Scientist: An arginine on a loop flanks a mostly helical site on this Dabb family protein from a Candidatus Manganitrophaceae bacterium. Our binder is a nanobody, numbered sequentially.

Target: MLKHIVIWQLKEAVEDRSYSENAHVLRETLESLVGKIPGLLKIEVGFDENAKDPDVVLYSELESWEALSVYKEHPDHQAVIPLVKTLCTARRVVDYEV

Starting binder: QVQLQESGGGLVQAGGSLRLSCAASGNSISDYSIGWYRQAPGKEREFVAAIYLLGIRAYADSVKGRFTISRDNAKNTVYLQMNSLKPEDTAVYYCASIIGRYWGQGTQVTVSS

Predicted structure:
Amino acid sequence: MLKHIVIWQLKEAVEDRSYSENAHVLRETLESLVGKIPGLLKIEVGFDENAKDPDVVLYSELESWEALSVYKEHPDHQAVIPLVKTLCTARRVVDYEV
Amino acid sequence: QVQLQESGGGLVQAGGSLRLSCAASGNSISDYSIGWYRQAPGKEREFVAAIYLLGIRAYADSVKGRFTISRDNAKNTVYLQMNSLKPEDTAVYYCASIIGRYWGQGTQVTVSS
Repeated sequence: MLKHIVIWQLKEAVEDRSYSENAHVLRETLESLVGKIPGLLKIEVGFDENAKDPDVVLYSELESWEALSVYKEHPDHQAVIPLVKTLCTARRVVDYEV
Repeated sequence: QVQLQESGGGLVQAGGSLRLSCAASGNSISDYSIGWYRQAPGKEREFVAAIYLLGIRAYADSVKGRFTISRDNAKNTVYLQMNSLKPEDTAVYYCASIIGRYWGQGTQVTVSS
């Protein structure tokens, strides 16, 4: 099992939307990938709802390193990338096998 | 699942404008993030613009400032307004839910010089 973890910093509020509203859009959009991509076992998007300007974490579980490659190239994943680029900066990634 | 139909393509001279429509049936368009994509002959399909939940919009660099995506919930339709068209914008344009695998027939846009 592979853990794929991504942390982003949200950009300052975009188009009068709050940090919280933008974080919720990210969560709903990214979590909708579950069941669409072979080998993607879990996605959970987390952030501190009490923080004024929270960072956002994507926690995901994949079957293998091959499944991670399939995920990265999958059209549904690629379709979310422009949203992430619009809302987020400062991307950091950790991948590890357990 | 939402059913989407593209329309509004045609022949237009360079510098002209065209408005594409992506009409939804079966479900409310407001529940979906919708993208426009295009494919020129011999090229791969590429991202053009998207409107996400809460009306967040994104554009490919090649169309920023010229194209505008919008949503009209009353007509259950997403629009792509294309201004200052160039010959390199010539392609078949497709709309789709950003999460999904169904491509329709698309609508042809041809920009003559």

Colleague: That arginine is the target's R17, touched by the binder's L54 and I56. Every structure, gain, loss and tie here is a computational estimate, not a measurement.

Scientist: Would you keep a mutant with Y to V at position 52, L to M at 53, L to A at 54 and I to F at 98?

Colleague: Drop it; predicted binding suffers badly, and no reliable pose emerges. In CDR2, Y52 rested on target L83, L53 on V25 and E28, and L54 on R17 and V25. Shrinking 52 and 54 may hollow out that patch.

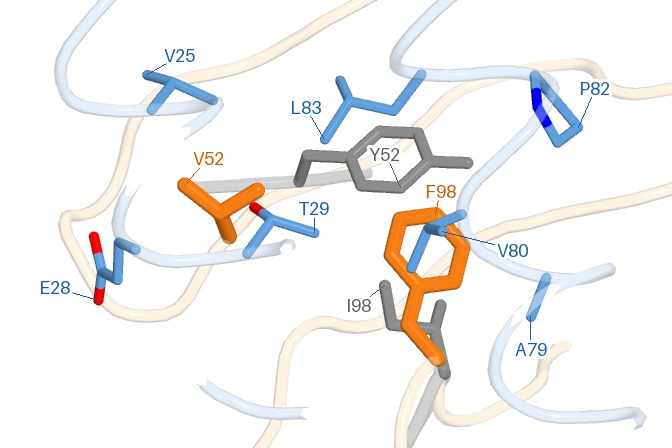
Edits at 52 and 98 near target T29, A79 and L83, with old side chains gray, new ones orange and the target blue. Here and below, any dashes link polar atoms that lie close in one sampled model; only those that persist from model to model count as bonds in the text.

Scientist: Tell me what I to V at 56, I to G at 99 and R to G at 101 do to affinity.

Colleague: They raise predicted affinity, making this the parent. V56 still covers target R17, V25 and L83. In CDR3, G99 trades side-chain packing for a backbone hydrogen bond to target D76, while G101 gives up a faint contact. Framework Y37 and F47 gain target P75 and Q78, though CDR2 loses some contacts. Less bulk may let the binder settle differently, but no edit is isolated.

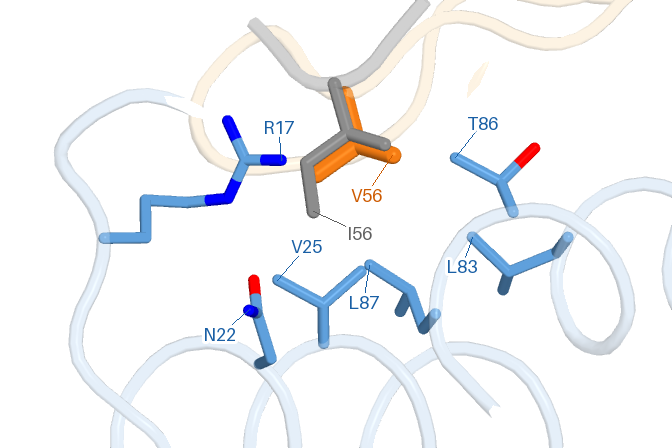
I to V at 56 beside target R17, V25 and L83.

Scientist: Do Y to T at 52, L to F at 53, R to K at 57 and Y to S at 59 leave binding unchanged?

Colleague: No, predicted binding drops sharply, with no dependable placement. Positions 57 and 59 were peripheral, but Y52 lay across target T29, A79 and L83, a span threonine probably cannot cover.

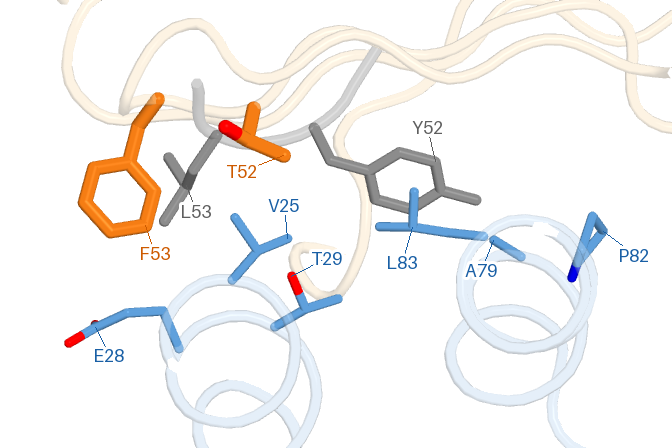
Edits at 52 and 53 near target E28, T29 and L83.

Scientist: Determine whether binding rises after Y to F at 52, L to W at 53, I to K at 98 and G to A at 99.

Colleague: No, it falls steeply in the prediction, and the pose is uncertain. Lysine puts charge where I98 met target A79, and alanine may crowd G99's bond to D76.

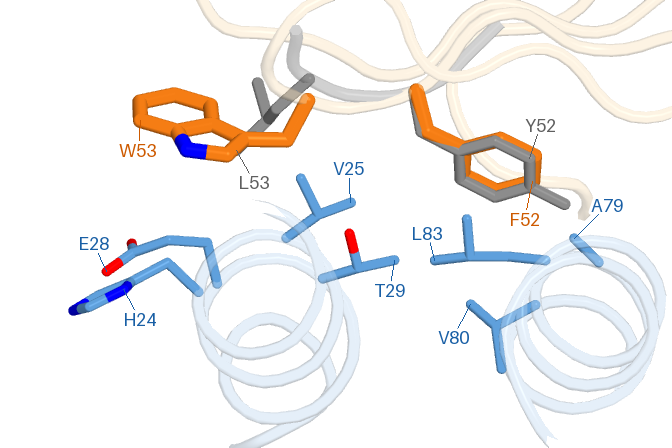
Edits at 52 and 53 near target V25, E28 and A79.

Scientist: Keep or drop L to S at 54, R to T at 57, A to E at 58 and G to D at 100?

Colleague: Drop them; modelled binding is far weaker, with no trustworthy pose. Polar groups replace L54 against target R17, E21 and V25, and A58 against P82, plausibly spoiling nonpolar packing.

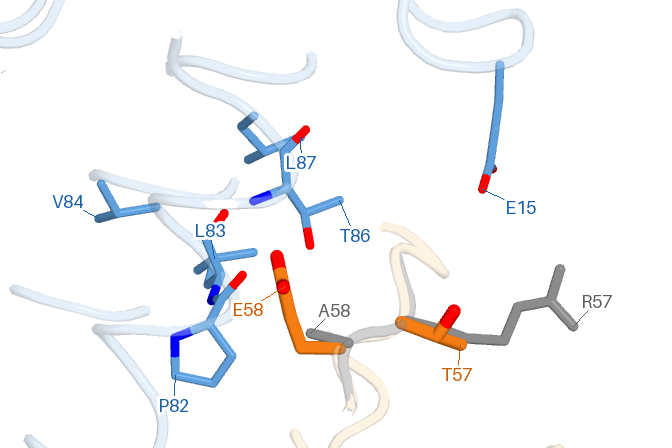
Edits at 57 and 58, laid onto the parent's pose near target P82 and T86.

Scientist: What do L to D at 54, V to F at 56, Y to R at 59 and I to L at 98 do to affinity?

Colleague: They lower predicted affinity greatly, leaving the placement unresolved. Aspartate might suit target R17, but sacrifices L54's packing beside acidic E21. Phenylalanine may overfill V56's space.

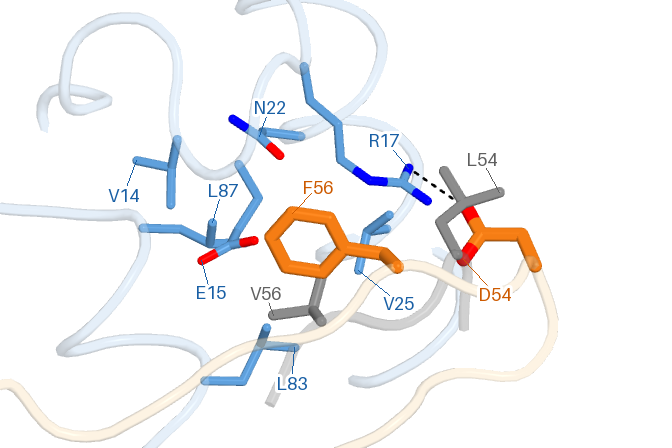
Edits at 54 and 56 near target R17, V25 and L83.

Scientist: Do S to N at 33, Y to F at 52 and L to K at 53 leave binding unchanged?

Colleague: Yes, predicted binding is about level, so the parent stays. N33 in CDR1 hydrogen-bonds to target E28, and K53 adds a salt bridge to it. F52 keeps T29 and L83 but, lacking the hydroxyl, loses the bond to A79's backbone. Gains and losses may cancel.

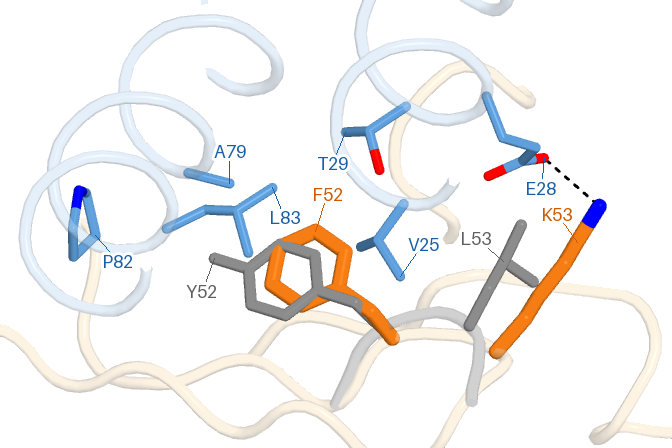
Edits at 52 and 53 beside target E28, T29 and L83.

Scientist: Does binding rise with Y to E at 52, L to F at 53, G to N at 99 and G to E at 100?

Colleague: No, computed binding plunges, and no pose is convincing. Glutamate at 52 would face nonpolar target A79 and L83, while the other could repel D76.

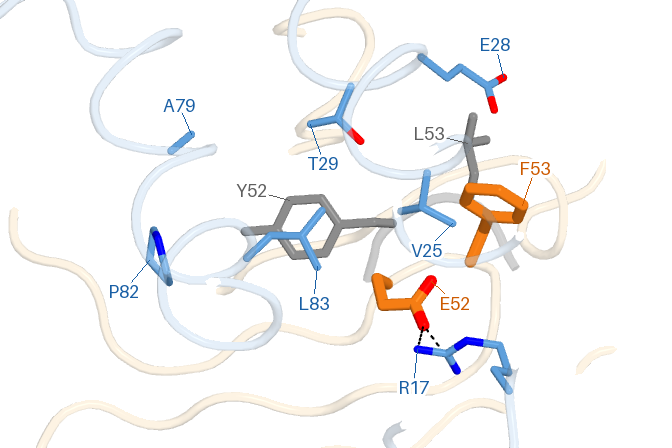
Edits at 52 and 53 near target E28, A79 and L83.

Scientist: Would you keep Y to R at 52, R to N at 57, G to K at 99 and G to R at 100?

Colleague: No; predicted binding suffers heavily, without a settled pose. Positive charge near target D76 sounds attractive, but G99 bonded through its backbone, and long side chains may obstruct that approach.

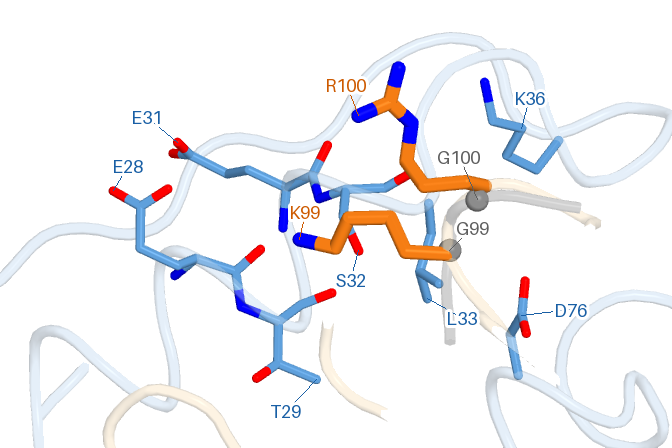
Edits at 99 and 100, laid onto the parent's pose near target K36 and D76.

Scientist: Tell me the effect of Y to E at 52, L to I at 54, V to L at 56 and G to Y at 99.

Colleague: Expected affinity is much lower, and the arrangement unclear. The swaps at 54 and 56 are mild; likelier culprits are charge against target L83 and a ring beside D76.

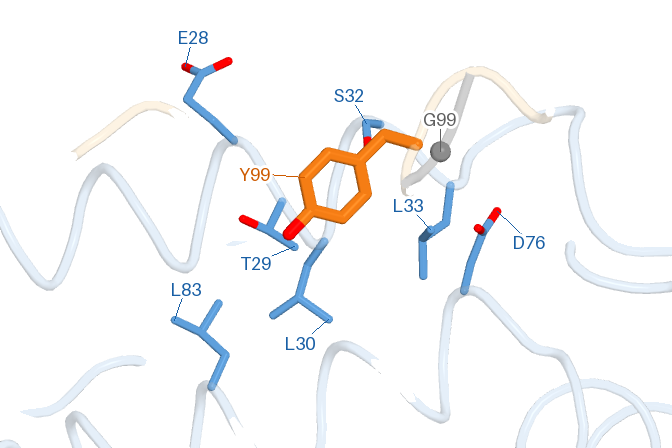
G to Y at 99, laid onto the parent's pose near target S32, L33 and D76.

Scientist: Is binding unchanged by G to L at 55, A to V at 58 and I to V at 98?

Colleague: No, it is predicted to fall a long way, with no firm pose. G55 only grazed target R17, A58 met P82 and I98 met A79. Those contacts don't readily explain so large a loss.

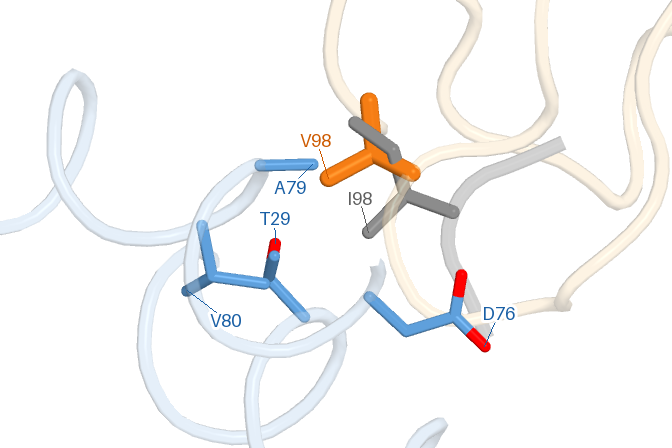
I to V at 98 near target D76 and A79.

Scientist: Determine whether binding rises after S to N at 33, Y to K at 52, L to K at 54 and A to F at 58.

Colleague: No, modelled binding collapses, and the pose is doubtful. N33 was tolerated earlier, so suspicion falls on lysines facing target L83 and R17, or a ring crowding P82.

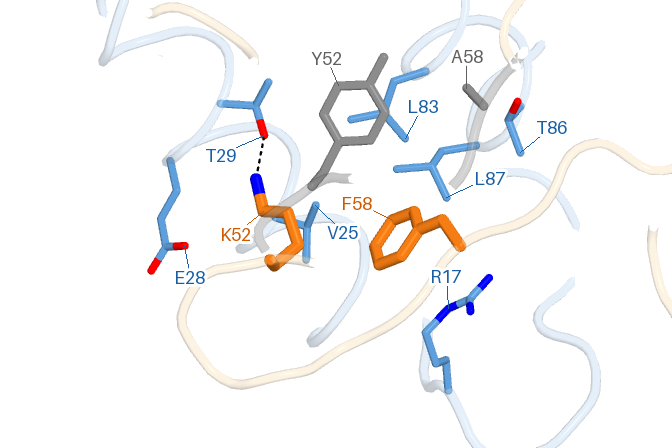
Edits at 52 and 58 near target T29, L83 and T86.

Scientist: Keep or drop S to N at 33, Y to F at 52, L to K at 53 and G to D at 55?

Colleague: Keep them; predicted binding improves, giving a new parent. N33 and K53 again engage target E28, and F52 covers T29, A79 and L83. Only D55 separates this from the mutant that tied, so it appears to tip the balance. It merely brushes target E15 and R17; attraction to the arginine is possible, but the contacts don't establish it.

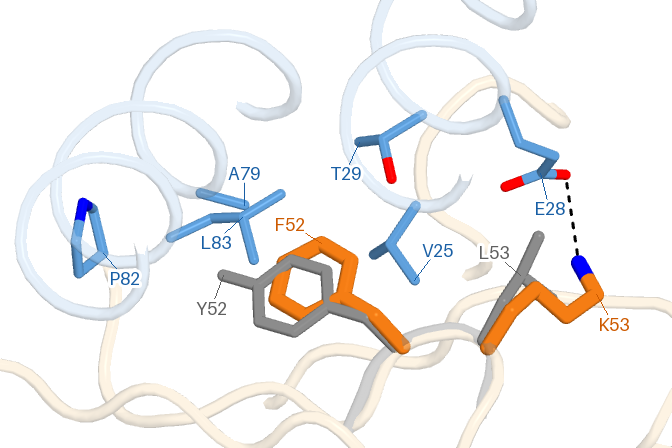
Edits at 52 and 53 beside target E28, A79 and L83.

Scientist: What do D to E at 55, V to I at 56 and Y to Q at 59 do to affinity?

Colleague: They lower it, by the prediction. E55 makes no lasting contact, I56 loses target L83, and Q59 stays marginal. N33 switches from target E28 to T29, and K53 stops packing against E28. Longer side chains may displace CDR2.

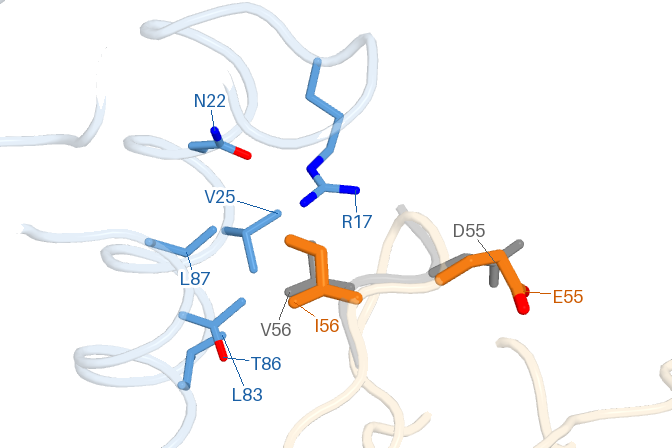
Edits at 55 and 56 near target R17, V25 and L87.

Scientist: Do F to R at 52, L to Y at 54, G to R at 99 and G to Y at 100 leave binding unchanged?

Colleague: No, computed binding drops severely, with no credible placement. Arginine replaces the ring on target L83, and added CDR3 bulk may block the approach to D76.

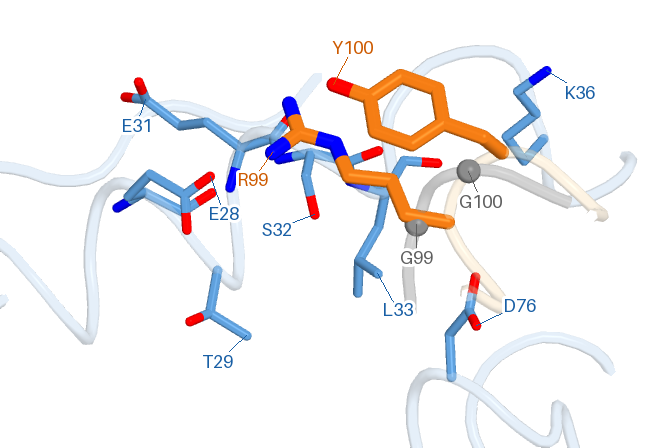
Edits at 99 and 100, laid onto the parent's pose near target K36 and D76.

Scientist: Does binding rise after L to V at 54, I to E at 98 and G to L at 99?

Colleague: No, predicted binding is far weaker and the pose unreliable. Valine may fall short of target V25, glutamate could repel D76, and leucine may crowd the backbone bond.

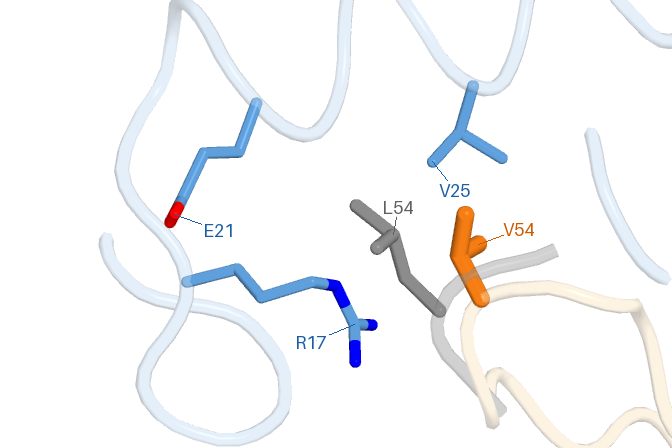
L to V at 54 near target R17, E21 and V25.

Scientist: Which design is best overall?

Colleague: The parent carrying N33, F52, K53, D55, V56, G99 and G101. It is predicted to bind far better than the start, with a confidently modelled interface.

Final binder: QVQLQESGGGLVQAGGSLRLSCAASGNSISDYNIGWYRQAPGKEREFVAAIFKLDVRAYADSVKGRFTISRDNAKNTVYLQMNSLKPEDTAVYYCASIGGGYWGQGTQVTVSS

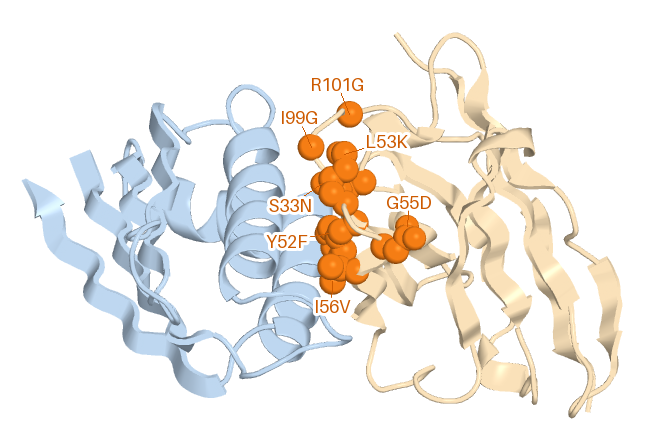
The final complex, target pale blue and binder pale orange, with changed side chains as orange spheres.

Scientist: What does this target want?

Colleague: The predictions favor an aromatic ring at binder position 52 over target T29, A79 and L83, with leucine at 54 and valine at 56 covering R17 and V25. N33 and K53 partner target E28, helped by aspartate at 55. Small A58 suits target P82, I98 suits A79, and glycine at 99 offers its backbone to D76. From the framework, Y37 and W103 meet target P75, F47 covers Q78 to P82, and D61 pairs with K85.

The predictions disfavor charge at 52, 54 or 98, and bulk at 56, 58, 99 or 100. Since those edits came in groups, each warning is an inference.